Side-chain replacements in a helical minibinder against CheX

The binder covers a mostly helical surface of the chemotaxis protein CheX from Hydrogenimonas, where leucines and phenylalanines lie beside acidic residues and an adjoining loop. All structures here are computed, and every effect comes from comparing predicted interfaces rather than from measurement.

Target sequence: MKRARLNELLQTAMMEVFSQTFGLELQPCEAPPAEDGYTAEIPFSDGRESFSAAVWVQKPILRRLANLLLFEEDPDEETLRDLTSELANFIVGHAKMAASDKNLPYSIETPRFSGIKPLEQSDRTLLYEFENQCVALQIKGLNG

Starting binder, 69 residues: MRRRERRRQDRRFFAWAFRRLARKFARSDNPEAKRLVDEYAKRLETSDNPDELYPELLRALREILDEEQ

Here is the predicted structure of the unmutated complex.
């Protein structure tokens, strides 16, 4: 497996999606916050091994996205959870296309909202911030 | 290779966003906004570039809503 290449593609996809589609410039985050975030998981596979990507997003960022994309100034919880799941699919799908262009084909499955919880500790975390709020992406599934 | 899979993934995200937007504007008393949303529904369904069309729609809606002021 080409783990370092996948991390690079996911980082690029995350930055591109936020900058080009959402108009939000992400900066590196120094340390994960202790607060909870909305988490959605999306399974993906290269045909041999199965992985999961988890997107973790603090609520103020989700509220900003709902306002920008949906004209919703006060989104309800269903909207925030759905947006988290769709965001996970959008970012990972963006990376998948770039991976396919480099002959690294992956399949992705339906995203699933998995809860409002603290960011799990992991050495495979892409962590960024916008206006003192954080968004992260984690790959789960070792060697595999 | 073509970016058919990216266009399909982009369509999913923007289709979801558009359904929410359409629900919001279905209750609007602004006929121009409702007509614009209806026009873009057809375009987004078949577009190769939903990532360009959706922001275009948002900008157009914002202009219409600003003119109400």
């Amino acid at each position: 497996m080409k783990r370092a290449r996948l991390n690079e593609l996911l980082q690029t996809a995350m930055m591109e999606v936020f900058s080009q589609t959402f108009g939000l410039e992400l900066q590196p985050c120094e340390a994960p916050p202790a607060e909870d975030g909305y988490t959605a998981e999306i399974p993906f596979s290269d045909g041999r091994e199965s992985f999961s990507a988890a997107v973790w997003v603090q609520k103020p960022i989700l509220r900003r996205l709902a306002n920008l994309l949906l004209f919703e100034e006060d989104p309800d919880e269903e909207t925030l959870r759905d947006l988290t799941s769709e965001l996970a699919n959008f970012i990972v799908g963006h990376a998948k296309m770039a991976a396919s262009d480099k002959n690294l084909p992956y399949s992705i499955e339906t995203p699933r909202f998995s809860g409002i919880k603290p960011l799990e500790q992991s050495d495979r975390t892409l962590l960024y911030e916008f206006e003192n709020q954080c968004v992260a992406l984690q790959i789960k599934g070792l060697n595999g | 290779m073509r970016r058919r899979e990216r266009r399909r993934q982009d369509r999913r995200f923007f289709a979801w966003a558009f359904r929410r937007l359409a629900r919001k504007f279905a209750r609007s008393d602004n006929p121009e906004a409702k007509r614009l949303v209806d026009e873009y529904a057809k375009r987004l369904e078949t577009s190769d570039n939903p990532d360009e069309l959706y922001p275009e729609l948002l900008r157009a809606l914002r202009e219409i809503l600003d003119e109400e002021q």

The binder meets CheX with its first and third helices. Each mutant is made from the baseline, the best design so far, and is compared with it. Replacements are always in the binder.

R4->V + R6->I + F13->N + K24->Y is predicted to be very harmful. In the baseline, F13 of the first helix sits among the target's F22, L69, E86 and F90, while R6 and K24 reach the target's M97 and F71, respectively. The mutant cannot be placed reliably. A small polar asparagine probably suits the greasy surroundings of position 13 poorly, though its effect is not isolated.

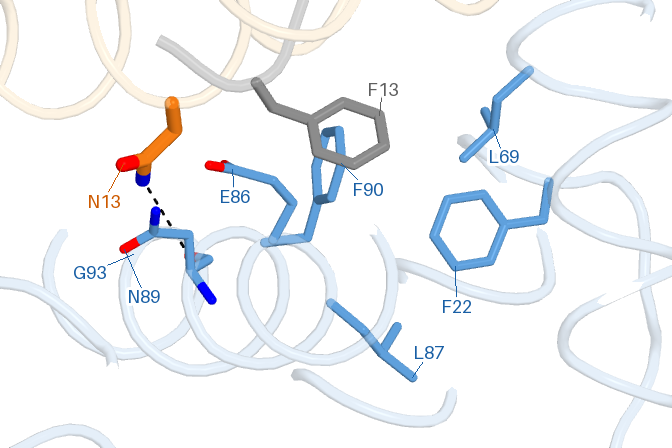
F13->N near the target's F22, L69 and F90, with the old side chain gray, the new one orange and target residues blue. Each close-up shows one of several predicted models, with close polar atoms joined by dashes; the text counts only contacts that most of the models share.

E5->Y + K24->Y + Y54->V underperforms in silico. Position 5 gives up its salt bridge to the target's K96. Y24 lies against the target's F71 and E72 but lacks lysine's hydrogen bond to the F71 backbone, and V54, in the third helix, loses tyrosine's packing and backbone hydrogen bond at the target's L69. Any of these losses could contribute.

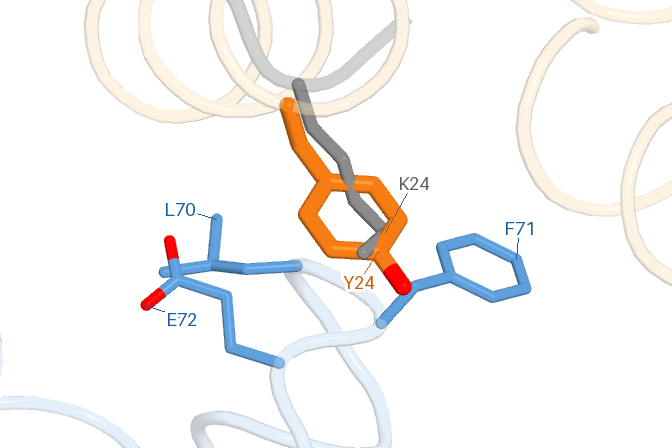
K24->Y beside the target's L70, F71 and E72.

F13->S + F14->L + L58->H + R62->D is expected to hurt badly. No dependable binding mode emerges. Both phenylalanines originally rest on the target's F90, and L58 and R62 on its F71, so the mutant plausibly disturbs two hydrophobic patches at once.

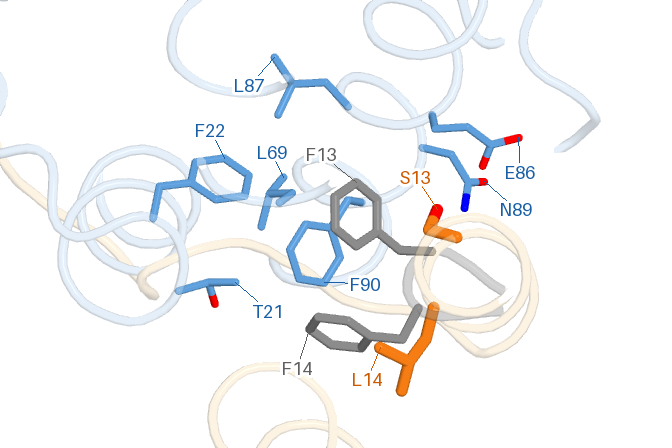
F13->S + F14->L, laid onto the baseline pose, near the target's T21, F22 and F90.

With F13->I + F14->Y + R20->Q + L21->Y, the design underperforms severely in silico, and its position on CheX is unresolved. Isoleucine keeps position 13 hydrophobic but lacks a flat ring, and glutamine cannot reproduce R20's salt bridge to the target's E72. Tyrosine at 21 might also crowd the target's L70 and F71.

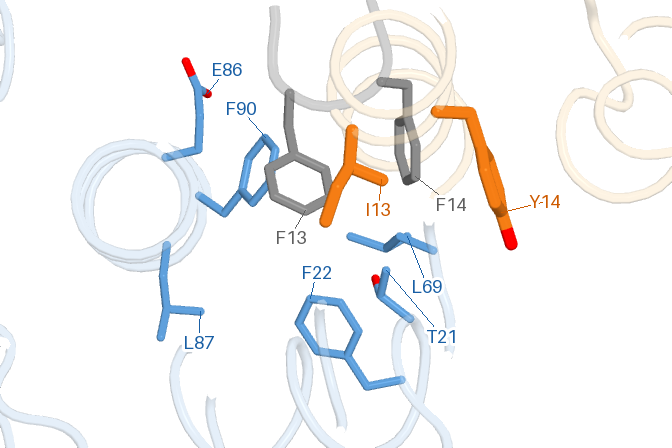
F13->I + F14->Y beside the target's T21, F22, L69 and F90.

R4->E + Q9->N + D29->R is predicted to be harmless but no improvement, and the baseline stays. Positions 4 and 29 make no lasting contact with CheX. The shorter amide at 9 trades a hydrogen bond to the target's N89 for one to its F90 backbone, staying against G93 and reaching M97, apparently an even exchange.

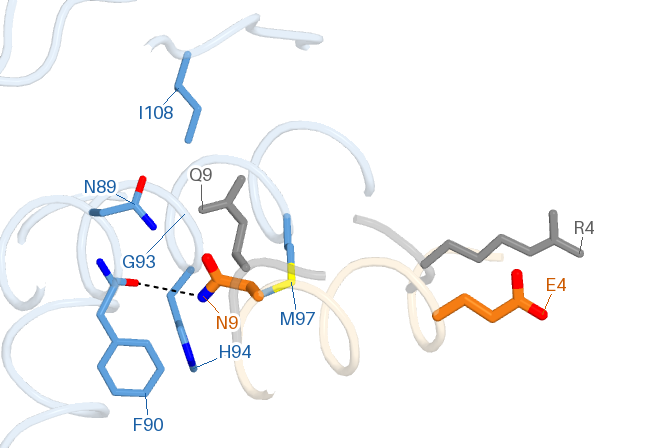
Q9->N + R4->E, shown with the target's N89, F90, G93 and M97.

Q9->N + R20->K + L36->A + D51->K outperforms the baseline in silico, and all four replacements carry forward. K20 stays on the target's L70 but leaves T79 and forms its salt bridge with D82 instead of E72. K51 gives the third helix a new hydrogen bond to the target's Q20, and the binder's unchanged R2 now pairs with the target's D101. Because N9 behaves as in the previous mutant and A36 is off the interface, the lysines are the likelier contributors, though neither is tested alone.

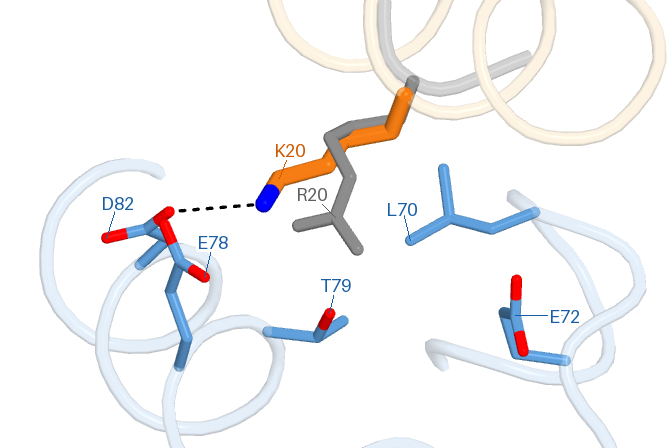
R20->K among the target's L70, E72, T79 and D82.

E5->Y + N9->H + R62->I is expected to hurt a great deal. H9 remains against the target's G93 and M97 but loses the F90 backbone hydrogen bond. Y5 only grazes the target's M97, I62 leaves its F71, and the binder's R2 parts from the target's D101. A new hydrogen bond from the binder's D10 to the target's H94 evidently does not compensate.

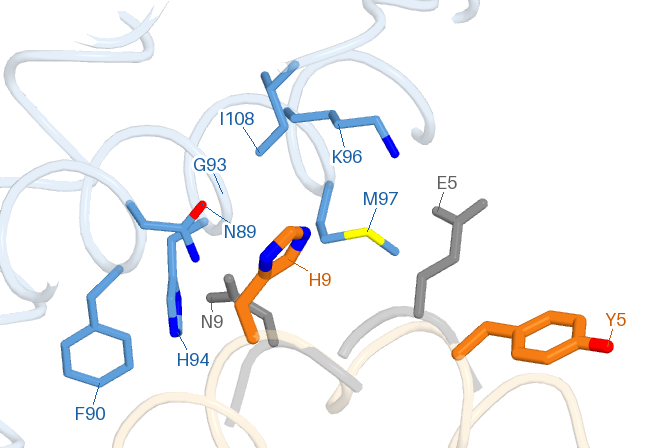
N9->H + E5->Y near the target's F90, G93 and M97.

E5->G + L21->I + Y54->F + R62->D is predicted to be harmful. I21 and D62 keep their predecessors' packing partners, but F54 has no hydroxyl for the backbone of the target's L69 and hardly reaches that residue. G5 loses contact with the target's M97 and may loosen the first helix, where R2 and N9 also lose their bonds to the target's D101 and F90.

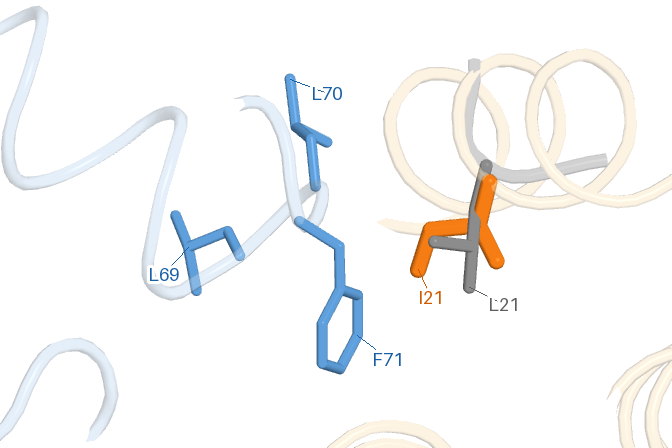
L21->I beside the target's L69, L70 and F71.

F13->Y + L21->W + R62->M underperforms by a wide margin in silico, with no trustworthy placement on CheX. The added hydroxyl at 13 may be hard to bury near the target's F22 and F90, and tryptophan may be too bulky where leucine meets the target's L70 and F71.

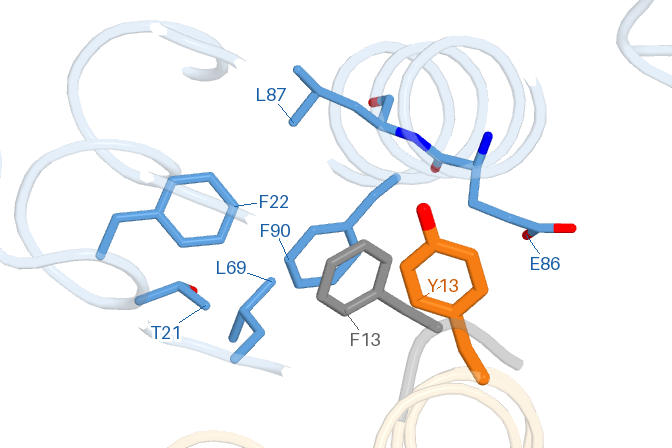
F13->Y, laid onto the baseline pose, near the target's F22, L69 and F90.

For R2->A + R12->M + F13->Y + K20->Y, the predicted harm is large. The replacements remove the positive charges that pair with the target's D101, E86 and D82. The binder shifts, and Y13 lies against the target's T21 and H94, away from phenylalanine's old site. Both lost charge pairing and poor ring fit could drive the movement.

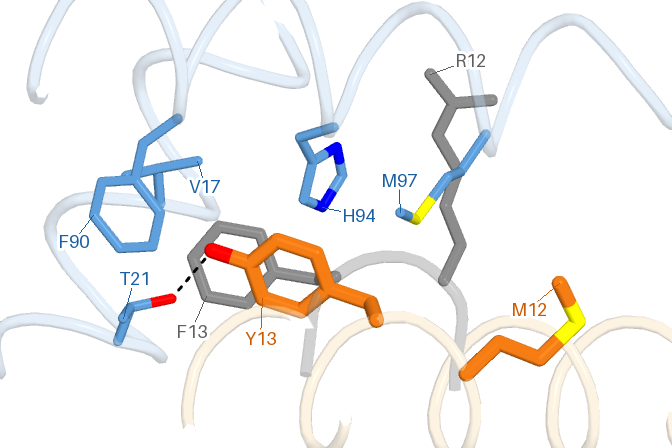
F13->Y + R12->M, with the old binder laid onto the new pose, near the target's T21, F90 and H94.

R6->L + D10->V + Y54->M is expected to hurt considerably. The binder settles differently: position 6 moves from the target's M97 to H94, V10 presses on its F90, and M54 meets its F71 in place of L69. The binder's R12 loses its salt bridge to the target's E86. The new hydrophobic contacts seem a poor substitute for polar ones that hold the helices in register.

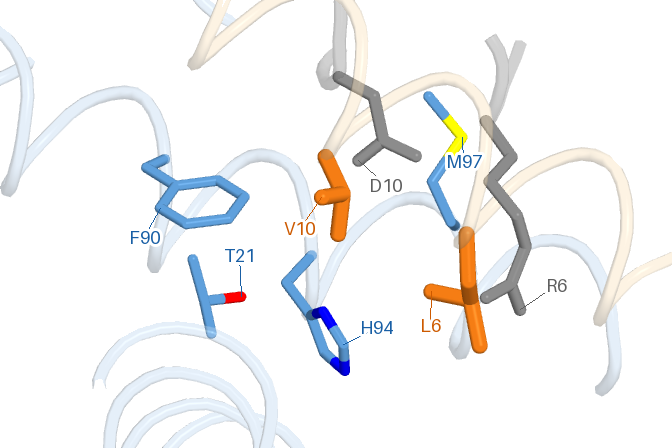
R6->L + D10->V beside the target's F90, H94 and M97.

E5->L + D10->E + W16->A + R27->G is predicted to be strongly harmful. W16, midway along the first helix, spans the target's D82, L83 and E86, whereas alanine reaches only E86. Losing that broad ring is the likeliest cause, although the binder's L21 also leaves the target's F71, and K51 loses its hydrogen bond to the target's Q20.

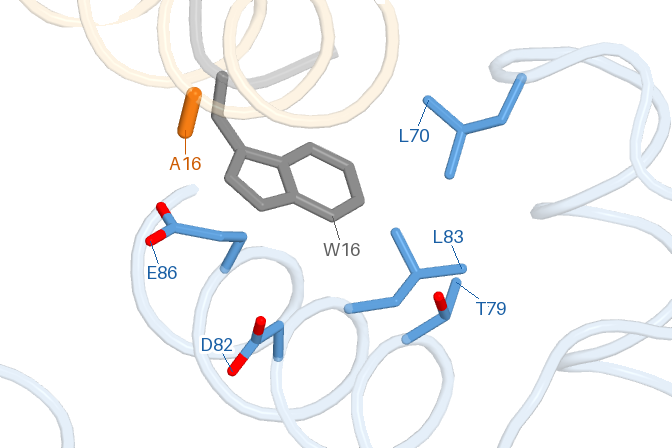
W16->A against the target's D82, L83 and E86.

In silico, E5->R + F13->Y + A17->S + K20->A greatly underperforms. The binder is displaced, with Y13 over the target's G93 and M97 instead of its F22 and L69. S17 gains a hydrogen bond to the target's E86, but A20 cannot pair with its D82. Tyrosine again ends up outside phenylalanine's site, suggesting that the hydroxyl fits poorly there.

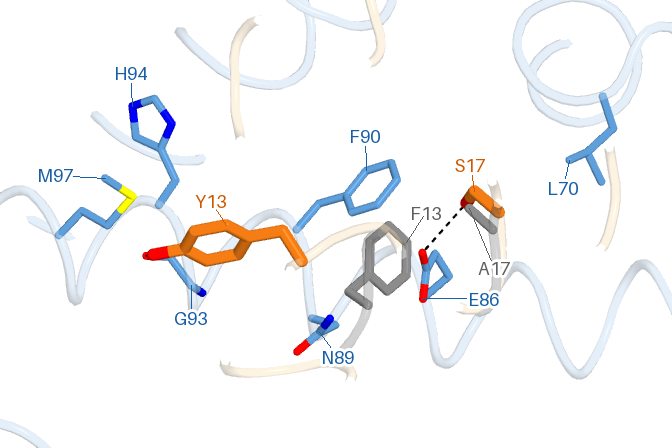
F13->Y + A17->S, with the old binder laid onto the new pose, near the target's E86, N89, G93 and M97.

F13->Y + W16->K + K20->H + L61->M is expected to hurt severely. The modelled complex is too uncertain for contacts to be read. Besides altering position 13, the mutant removes the tryptophan ring from the target's L83 and offers its D82 a mostly neutral histidine, so packing and charge pairing probably both suffer.

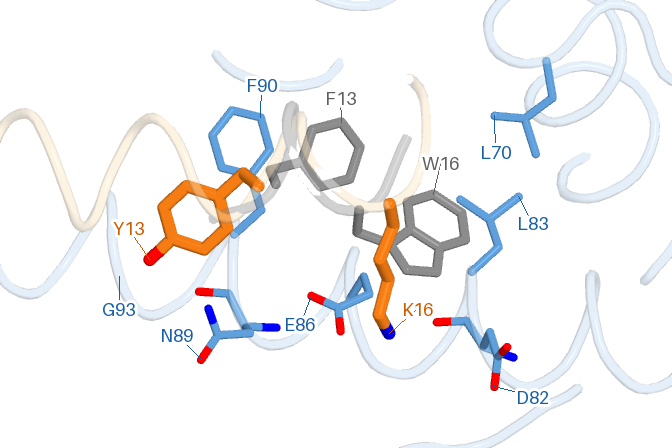
F13->Y + W16->K, laid onto the baseline pose, near the target's D82, L83, E86 and F90.

E5->P + Y54->F + L65->F underperforms in silico. F54 again loses the hydrogen bond to the backbone of the target's L69, and F65 fails to keep leucine's contact with its F71. Proline may distort the start of the first helix, which would fit the departure of the binder's R2 and R6 from the target's D101 and M97.

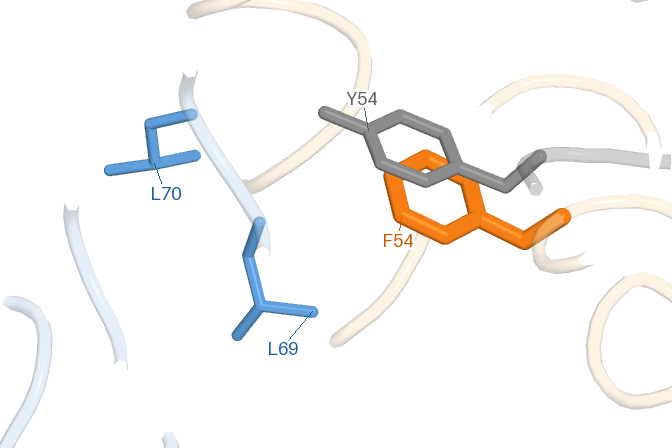
Y54->F beside the target's L69 and L70.

R6->H + F13->H + F14->G + L21->I is predicted to be highly harmful. The binder changes position, H6 loses the target's M97, and H13 retains only the target's F90 from phenylalanine's surroundings. G14 has no side chain to rest on the target's T21. A polar ring next to a flexible glycine probably covers this hydrophobic patch poorly.

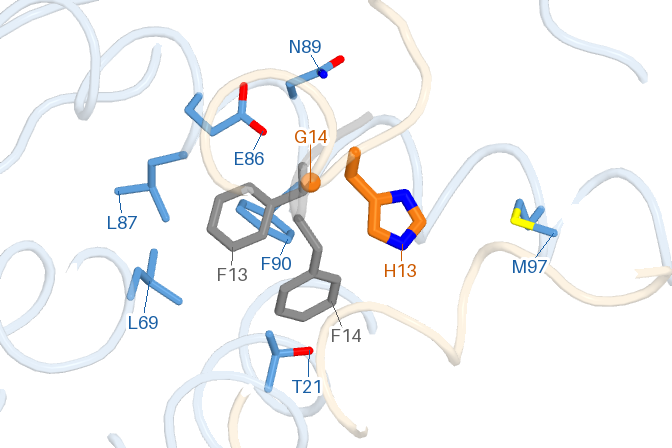
F13->H + F14->G near the target's T21, L69, E86 and F90.

E5->L + S47->T + L65->R is expected to help, and this mutant becomes the baseline. L5 only brushes the target's M97 and S100, T47 sits in a loop off the interface, and R65 lies on the target's F71 as leucine did. The binder's L21 and L58 actually lose contact with F71, so the contacts do not explain the gain.

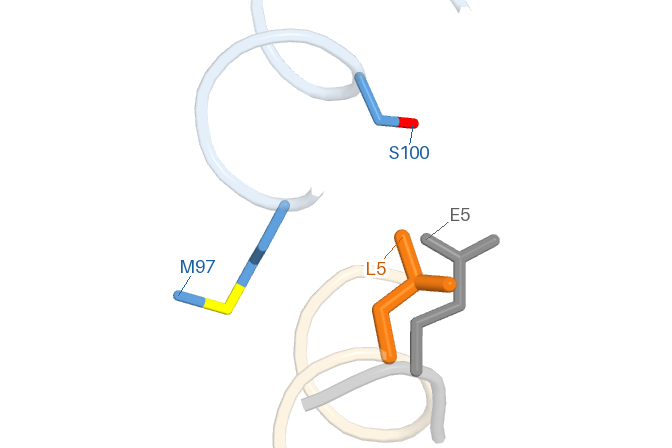
E5->L beside the target's M97 and S100.

L5->R + K20->E + F25->R underperforms heavily in silico. E20 puts a negative charge beside the target's D82, where lysine forms a salt bridge. R25 makes only glancing contact with the target's F71, on which phenylalanine rests, and the binder's K24 also slips off that ring. Repulsion and lost packing probably outweigh R5's new salt bridge to the target's D101.

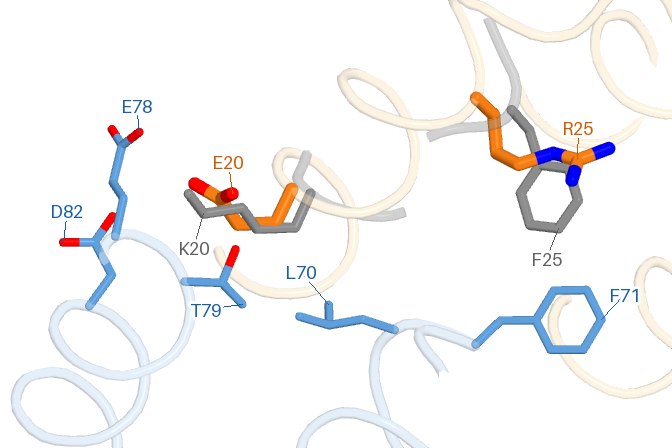
K20->E + F25->R near the target's L70, F71 and D82.

The best design overall in these predictions carries E5->L + Q9->N + R20->K + L36->A + S47->T + D51->K + L65->R.

Final sequence: MRRRLRRRNDRRFFAWAFRKLARKFARSDNPEAKRAVDEYAKRLETTDNPKELYPELLRALREIRDEEQ

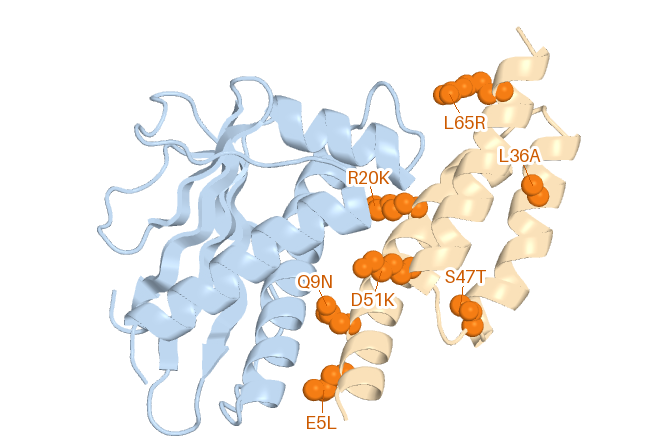
The whole final complex, with CheX pale blue, the binder pale orange and side chains that differ from the start as orange spheres.

The predictions favor a first helix with an aromatic center: phenylalanine at 13 against the target's F22, L69 and F90, phenylalanine at 14 on its T21, and tryptophan at 16 across its L70, D82, L83 and E86. Around that center they favor positive side chains at binder positions 2, 12 and 20, facing the target's D101, E86 and D82, and a hydrogen-bonding amide at 9. On the third helix, tyrosine at 54 bonds to the backbone of the target's L69, and lysine at 51 reaches its Q20. The target's F71 is surrounded by the binder's hydrophobic F25 and L61 and the long side chains of K24, R62 and R65.

The predictions disfavor replacing F13, even with tyrosine, as well as removing the ring at 16, dropping the hydroxyl at 54, or placing an acid at 20. Glycine or proline early in the first helix also accompanies poorer results. Because every mutant combines several replacements, these preferences are inferred from contacts and recurring patterns rather than established for any single position.